# Fitting an antibody to head decoration protein

An arginine reaches out from a loop of head decoration protein, offering a positive charge and a long side chain to lean against. Small alanines, glycines and a serine share the site with a few acidic residues. The binder is an antibody Fv, made of heavy-chain and light-chain variable domains.

Target sequence: MAGFSDYLENKVLEHVFENSAYTAPSTLYAALFTVAPSDTGGGTEVSGGGYVRKTAAFTVSGTNPTTATNGSAIEYPTATAGYGTVVAVGVFDASSSGNLLAYANLDSSKVVSTGDVFRFNAGDLDITLA

Starting design: VH: EVQLVESGGGLIQPGGSLRLSCVVSGFTVSKNRMSWIRQAPGKGLEWVSVILKKGPTYYADSVKGRFTISRDSSQNTLYLQMNSLRAEDTAVYYCAREDYGETAWGQGTLVTVSS VL: DIQMTQSPSPLSASVGDRVTITCQASQDIDSALNWYQQKPGKAPKLLIHDATRLQAGVPSRFSGSGSGTDFTFTISSLQPEDIATYYCQQDYNLRHTFGGGTKVEIK

Structure prediction before any mutation:
């Protein structure tokens, strides 16, 4: 399951149809989850082990569907303690707290143990609007 | 055991077309990022094209519009369709799976573009 | 494209020498830098990924360091079987560009 959060959906519709401007975040952050978030947020984000959200830059391309893809690799610090099983990614407008904008389940879950590095290669993280 | 075997190279005149094949065993082509890299005789390595797991394709500027990367999941094979070939396309063409720390390369197939 | 500038090219050294090859990226690529070895007539072989991480089965005399734009590949004691051309490659973005290569020869 992947998609825009309720927050972002509301902001986009307000922007387009209610003339209520939404300002694009200056920086987006990719967060790892051991329990996937939903449209309303929630889930369980990784904590500990040196984990921090990482900045993510997207390039938008295509029509029907239109896809936002990470143009550059997103690499987390070497884990100093296990993250658990990473099942999903969330895109936030802040390095901590903030608003969930979009989320996606990983194609396959990944166990991240001490000494491992979790990385999205360029092009691995897709957000699709169709 | 992971194996990538390229074929389809040969001698072709400028303006001609060739299709390279890369038959893969030991992993599934459609579940991996797959690339073509080339090396002109006596020269360095040059990235040519990539197809991502979900299908998007990207090309070096020097080949964009002339080359098309594709795959066939039923035959576990990667392809490179090369049209409007030029002398500067002469190279050994390698197919590769490129992933963080888990890369594999074929042995290459030679394409010679000469009149 | 991210340009990768590799030096020296070529390089001559004696068996037992410490060999150092540098690679400079035209922009910050974090640690997304790989080192390949290529012997004549063979496909390139990955030695080091993510700037510093040695591949399984690769001798410990090979090492890598650096991040950002400046990267170094070192052979601590050159052996005859290390005669090859070495390439850096960035995998930071979608276009995995290579350095120009460094041919290592025995004096």

All structures and binding effects here are predicted by a model, not measured in an experiment. Numbering runs sequentially along each chain shown, rather than following an antibody scheme.

That arginine is target R119, which starts out against heavy-chain Y100 and forms a salt bridge with light-chain D91. Each step applies mutations to the parent sequence, meaning the best design so far.

## What do heavy-chain L52→N and light-chain L94→T do?

The pair is computed to be strongly unfavorable. In the parent sequence, L52 in CDR-H2 rests on target G123, and L94 in CDR-L3 on target A122. The variant has no reliable bound pose. Smaller, more polar side chains probably cover this alanine-glycine patch less well, and both leucines stay.

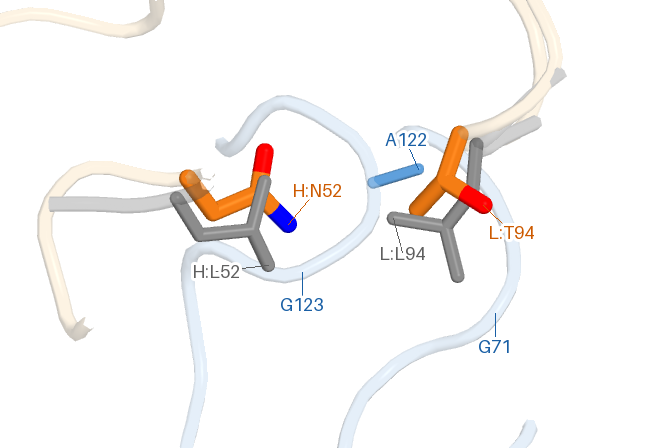
Light-chain L94→T and heavy-chain L52→N are overlaid on the parent pose, with old side chains gray, new ones orange and target G71, A122 and G123 blue. Throughout, dashed lines are the polar contacts of just the one model drawn; the text follows the consensus of the predictions, so the two can differ.

## How do light-chain Y92→D and L94→R fare?

The modelled interaction gets much weaker. Y92, also in CDR-L3, lies against target S72 and shares a backbone hydrogen bond with target A73, while L94 covers target A122. With both replaced, the model cannot place the antibody confidently. These small, neutral target residues probably offer little compensation for burying charges.

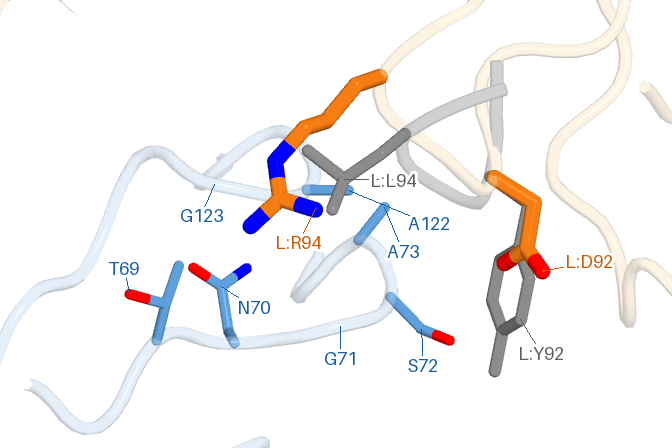
Light-chain Y92→D and L94→R appear with target S72, A73, A122 and their neighbors.

## What happens with heavy-chain D99→E and Y100→M?

This step is computed to be highly unfavorable. In the parent's CDR-H3, D99 hydrogen-bonds to target N121, and Y100 leans on target V117 and R119. No dependable pose emerges afterward. Glutamate may overshoot its partner, and methionine lacks a flat ring, but either mutation could be responsible.

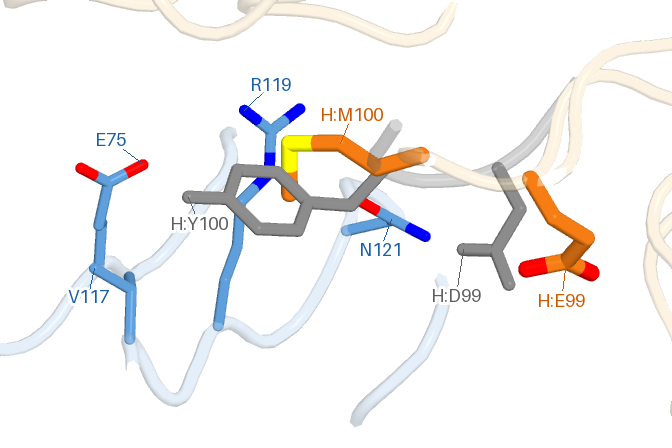
Heavy-chain D99→E and Y100→M are laid onto the parent pose beside target V117, R119 and N121.

## What about heavy-chain L52→K and light-chain L94→Y?

Together they make the modelled interaction far weaker. The leucines covering target G123 and A122 give way to a charged chain and a bulky ring, and the binding geometry becomes uncertain. The patch may prefer compact hydrocarbon side chains.

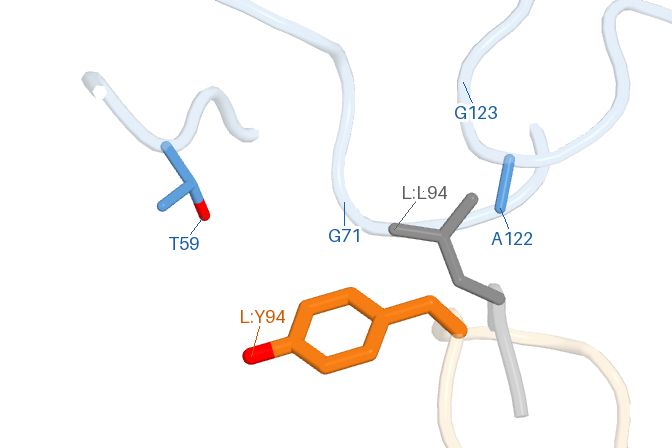
Light-chain L94→Y is shown with target T59, G71, A122 and G123.

## Where do heavy-chain R33→V and light-chain A32→N lead?

The result is computed to be very unfavorable. R33 in CDR-H1 hydrogen-bonds to the backbone of target A122 and forms a salt bridge with target D124, while A32 in CDR-L1 only grazes target R119. Valine can supply neither of arginine's interactions, which may explain why no convincing pose remains. The asparagine's share is unknown.

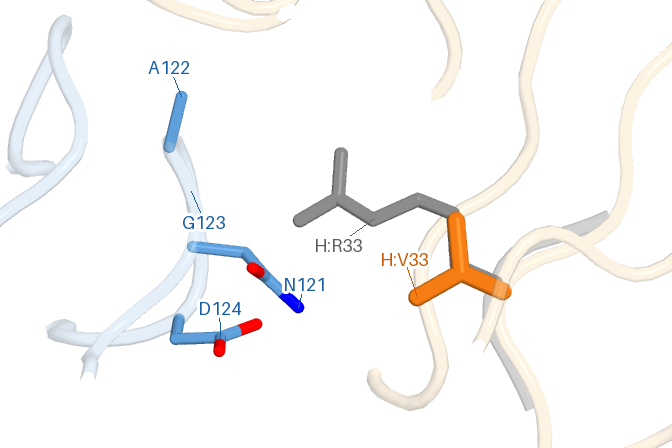
Heavy-chain R33→V is superimposed on the parent pose near target N121, A122, G123 and D124.

## What comes of light-chain D50→S and Y92→T?

A much weaker modelled interaction follows. D50 in CDR-L2 sits near target E75, so serine should relieve a repulsion between negative charges. Threonine, however, removes the ring lying on target S72, and the variant cannot be positioned reliably. Losing the ring may outweigh any electrostatic relief.

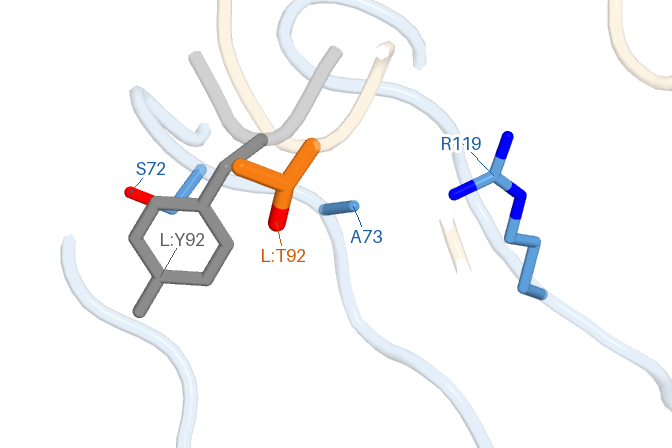
Light-chain Y92→T appears beside target S72, A73 and R119.

## Do heavy-chain R33→K and light-chain S31→T make a difference?

They do, and it is computed to be sharply unfavorable. In the parent sequence, R33 engages target A122 and D124, and S31 in CDR-L1 hydrogen-bonds to target E75. The variant's pose is uncertain even though it keeps both the charge and the hydroxyl. Shape may matter here, since lysine lacks arginine's flat array of hydrogen-bond donors and threonine adds a methyl group.

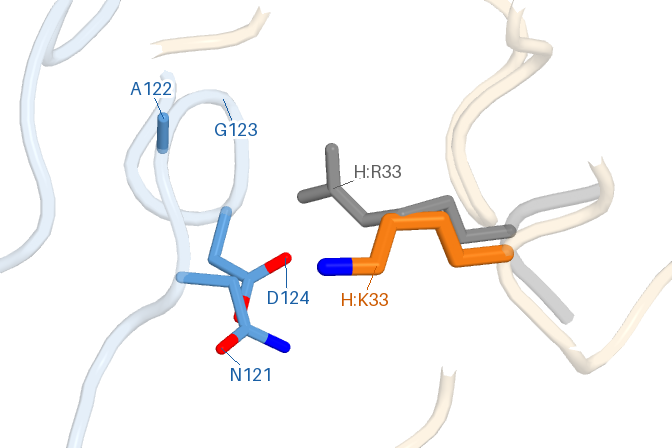
Heavy-chain R33→K is overlaid on the parent pose with target N121, A122, G123 and D124.

## How does the design respond to light-chain R53→Q and Y92→S?

Its modelled interaction gets far weaker. R53 in CDR-L2 only brushes target T78, G115 and V117, whereas Y92 sits against target S72. No trustworthy pose shows the new contacts. Every variant that removes the ring at light-chain 92 has fared badly, which suggests it matters, although another mutation always comes along.

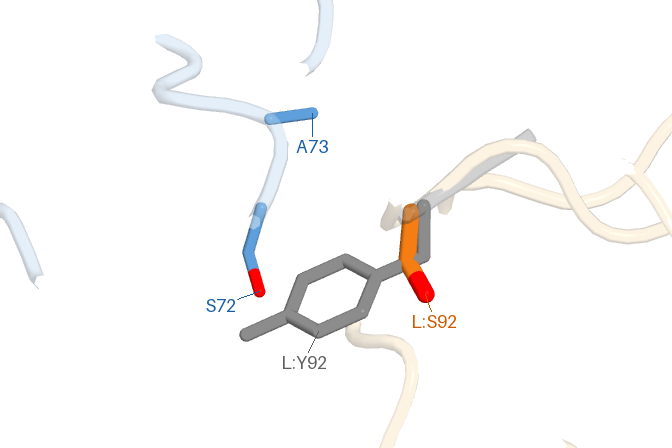
Light-chain Y92→S is placed on the parent pose next to target S72 and A73.

## What do heavy-chain Y100→F and light-chain L94→I do?

This pair is computed to be favorable, and both mutations join the parent sequence. F100 rests on target V117 and R119 as tyrosine does, and I94 takes over leucine's contact with target A122. Phenylalanine keeps the ring without the hydroxyl, and isoleucine moves a branch while staying hydrophobic. A snugger fit is plausible, but the unchanged partners do not explain the gain.

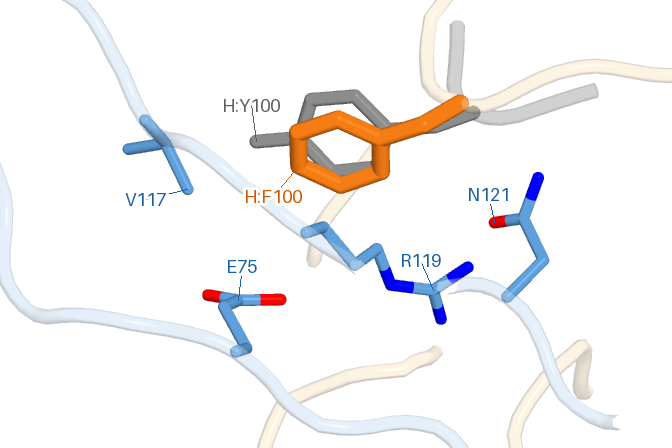
Heavy-chain Y100→F is shown among target E75, V117, R119 and N121.

## How do light-chain A32→S and Y92→W fare?

The modelled interaction gets stronger, so these mutations are also carried forward. Where A32 merely grazes target R119, S32 forms a hydrogen bond with it. W92 keeps the backbone hydrogen bond to target A73 and spreads its larger ring over both S72 and A73. The added polar contact and the broader coverage could each contribute.

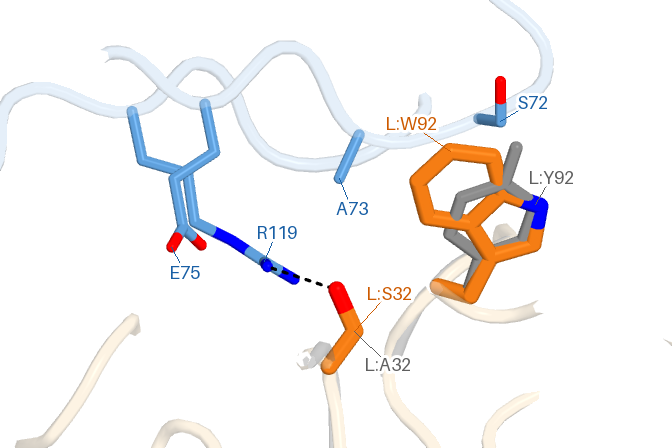
Light-chain A32→S and Y92→W appear with target S72, A73, E75 and R119.

## What happens with heavy-chain F100→L and light-chain R53→K?

The step is computed to be strongly unfavorable. In the current parent sequence, F100 covers target V117 and R119, and R53 now hydrogen-bonds to the backbone of target G115. The variant finds no reliable placement. Hydrophobicity and charge are preserved, so the loss may reflect the missing aromatic face, arginine's reach, or both.

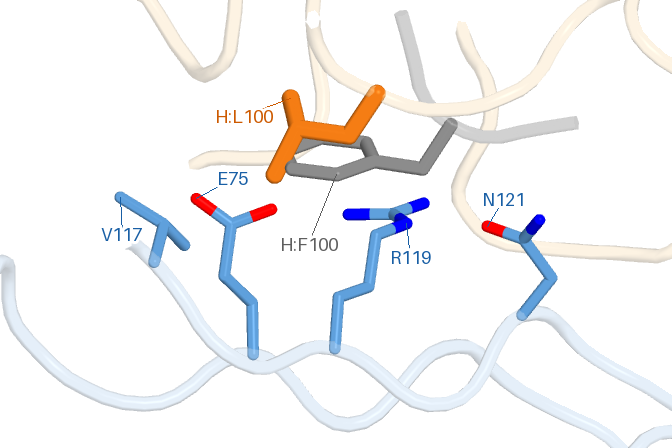
Heavy-chain F100→L is drawn with target E75, V117, R119 and N121.

## What about light-chain S32→P and D91→S?

With these, the modelled interaction becomes much weaker. Both parent residues hold target R119, S32 through a hydrogen bond and D91 in CDR-L3 through a salt bridge and a backbone hydrogen bond. P32 has no lasting target contact, and S91 only skims target S72 and A73.

The antibody also shifts. Heavy-chain K53 gains a salt bridge with target D124, and light-chain R53 trades its bond to target G115 for contact with E75. Heavy-chain L52 leaves target G123, and light-chain S31 loses its bond to target E75. The grip on R119 appears to help orient the whole interface.

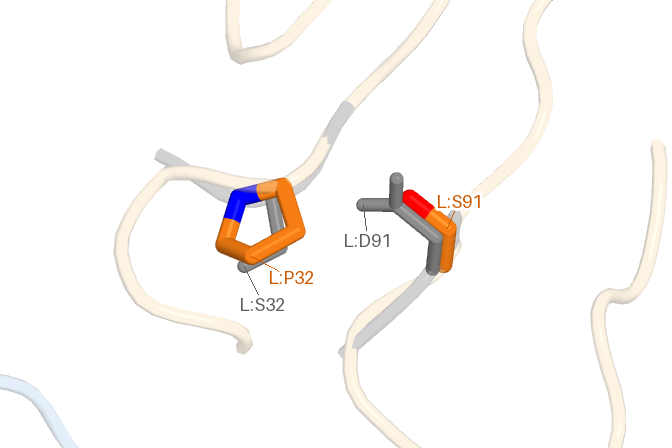
Light-chain S32→P and D91→S are shown with the parent antibody laid onto the new pose.

## Do heavy-chain K54→G and light-chain N93→V make a difference?

The modelled interaction is about the same, and the parent sequence is kept. K54 in CDR-H2 makes glancing contact with target D107 and D126, which glycine gives up. V93 in CDR-L3 brushes target G71, S72 and A122, just as asparagine does. Both positions seem peripheral.

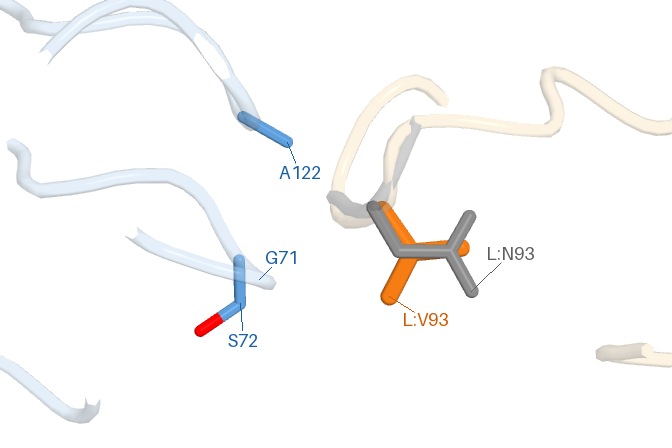
Light-chain N93→V appears near target G71, S72 and A122.

## Where do heavy-chain L52→N and light-chain I94→T lead?

The combination is computed to be unfavorable and is not kept. T94 still rests on target A122, but N52 only grazes A122 and G123, where leucine sits against G123. Heavy-chain R33 also loses its hydrogen bond to target A122. The same replacements cost more in the opening step, so the mutations gained since may help hold the complex together.

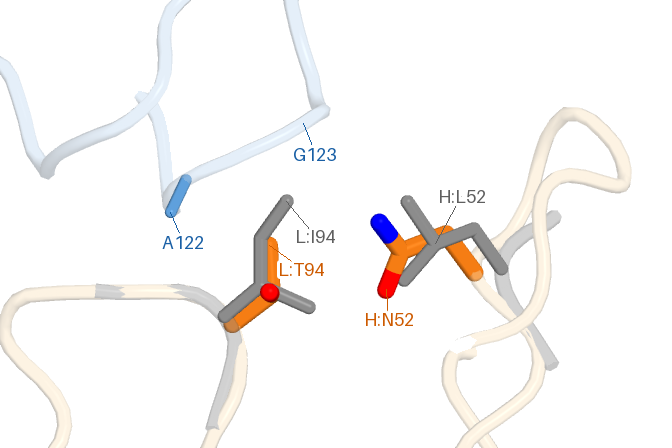
Heavy-chain L52→N and light-chain I94→T are shown beside target A122 and G123.

## What comes of light-chain S32→E and I94→H?

The modelled interaction gets far weaker. The parent's S32 bonds to target R119 and its I94 covers target A122, but the variant has no dependable pose. Glutamate could pair with arginine in principle, yet it may be too long here or be repelled by target E75. Histidine may also suit the alanine poorly.

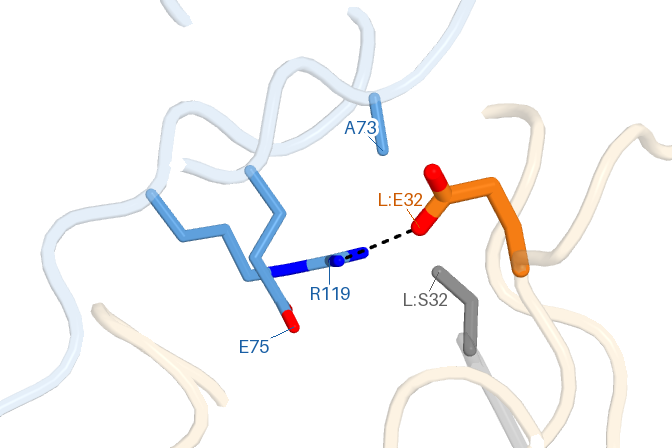
Light-chain S32→E is drawn with target A73, E75 and R119.

## What this target wants from a binder

The best design carries heavy-chain Y100→F and light-chain A32→S, Y92→W and L94→I. Its modelled interaction is far stronger than the starting design's, and its interface is predicted with confidence.

Final design: VH: EVQLVESGGGLIQPGGSLRLSCVVSGFTVSKNRMSWIRQAPGKGLEWVSVILKKGPTYYADSVKGRFTISRDSSQNTLYLQMNSLRAEDTAVYYCAREDFGETAWGQGTLVTVSS VL: DIQMTQSPSPLSASVGDRVTITCQASQDIDSSLNWYQQKPGKAPKLLIHDATRLQAGVPSRFSGSGSGTDFTFTISSLQPEDIATYYCQQDWNIRHTFGGGTKVEIK

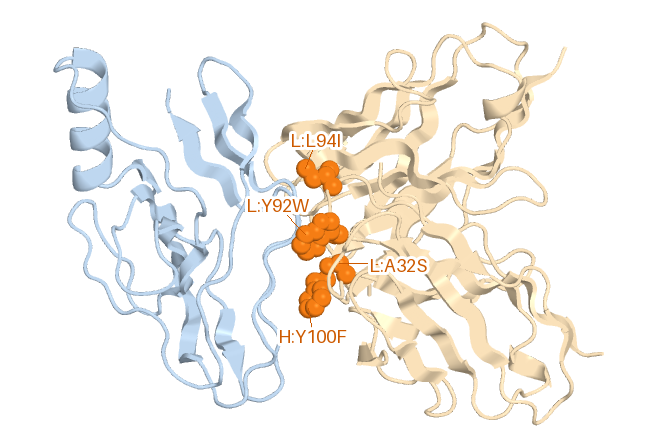
The whole complex shows the target in pale blue and the antibody in pale orange, with side chains that differ from the start as orange spheres.

The predictions favor surrounding target R119 with an aromatic ring at heavy-chain 100, an aspartate at light-chain 91 and a small hydrogen-bonding side chain at light-chain 32. They also favor a large aromatic at light-chain 92 over target S72 and A73, and branched hydrophobic residues at light-chain 94 and heavy-chain 52 over target A122 and G123. Hydrogen bonds complete the interface: heavy-chain R33 and D99 reach target A122 and N121, and light-chain S31 and R53 reach target E75 and G115.

Because the mutations come in pairs, each position's preference is an inference. With that limit, the predictions argue against removing the aromatic rings, loosening the hold on target R119, placing polar or charged residues at heavy-chain 52 and light-chain 94, or assuming that lysine can stand in for arginine.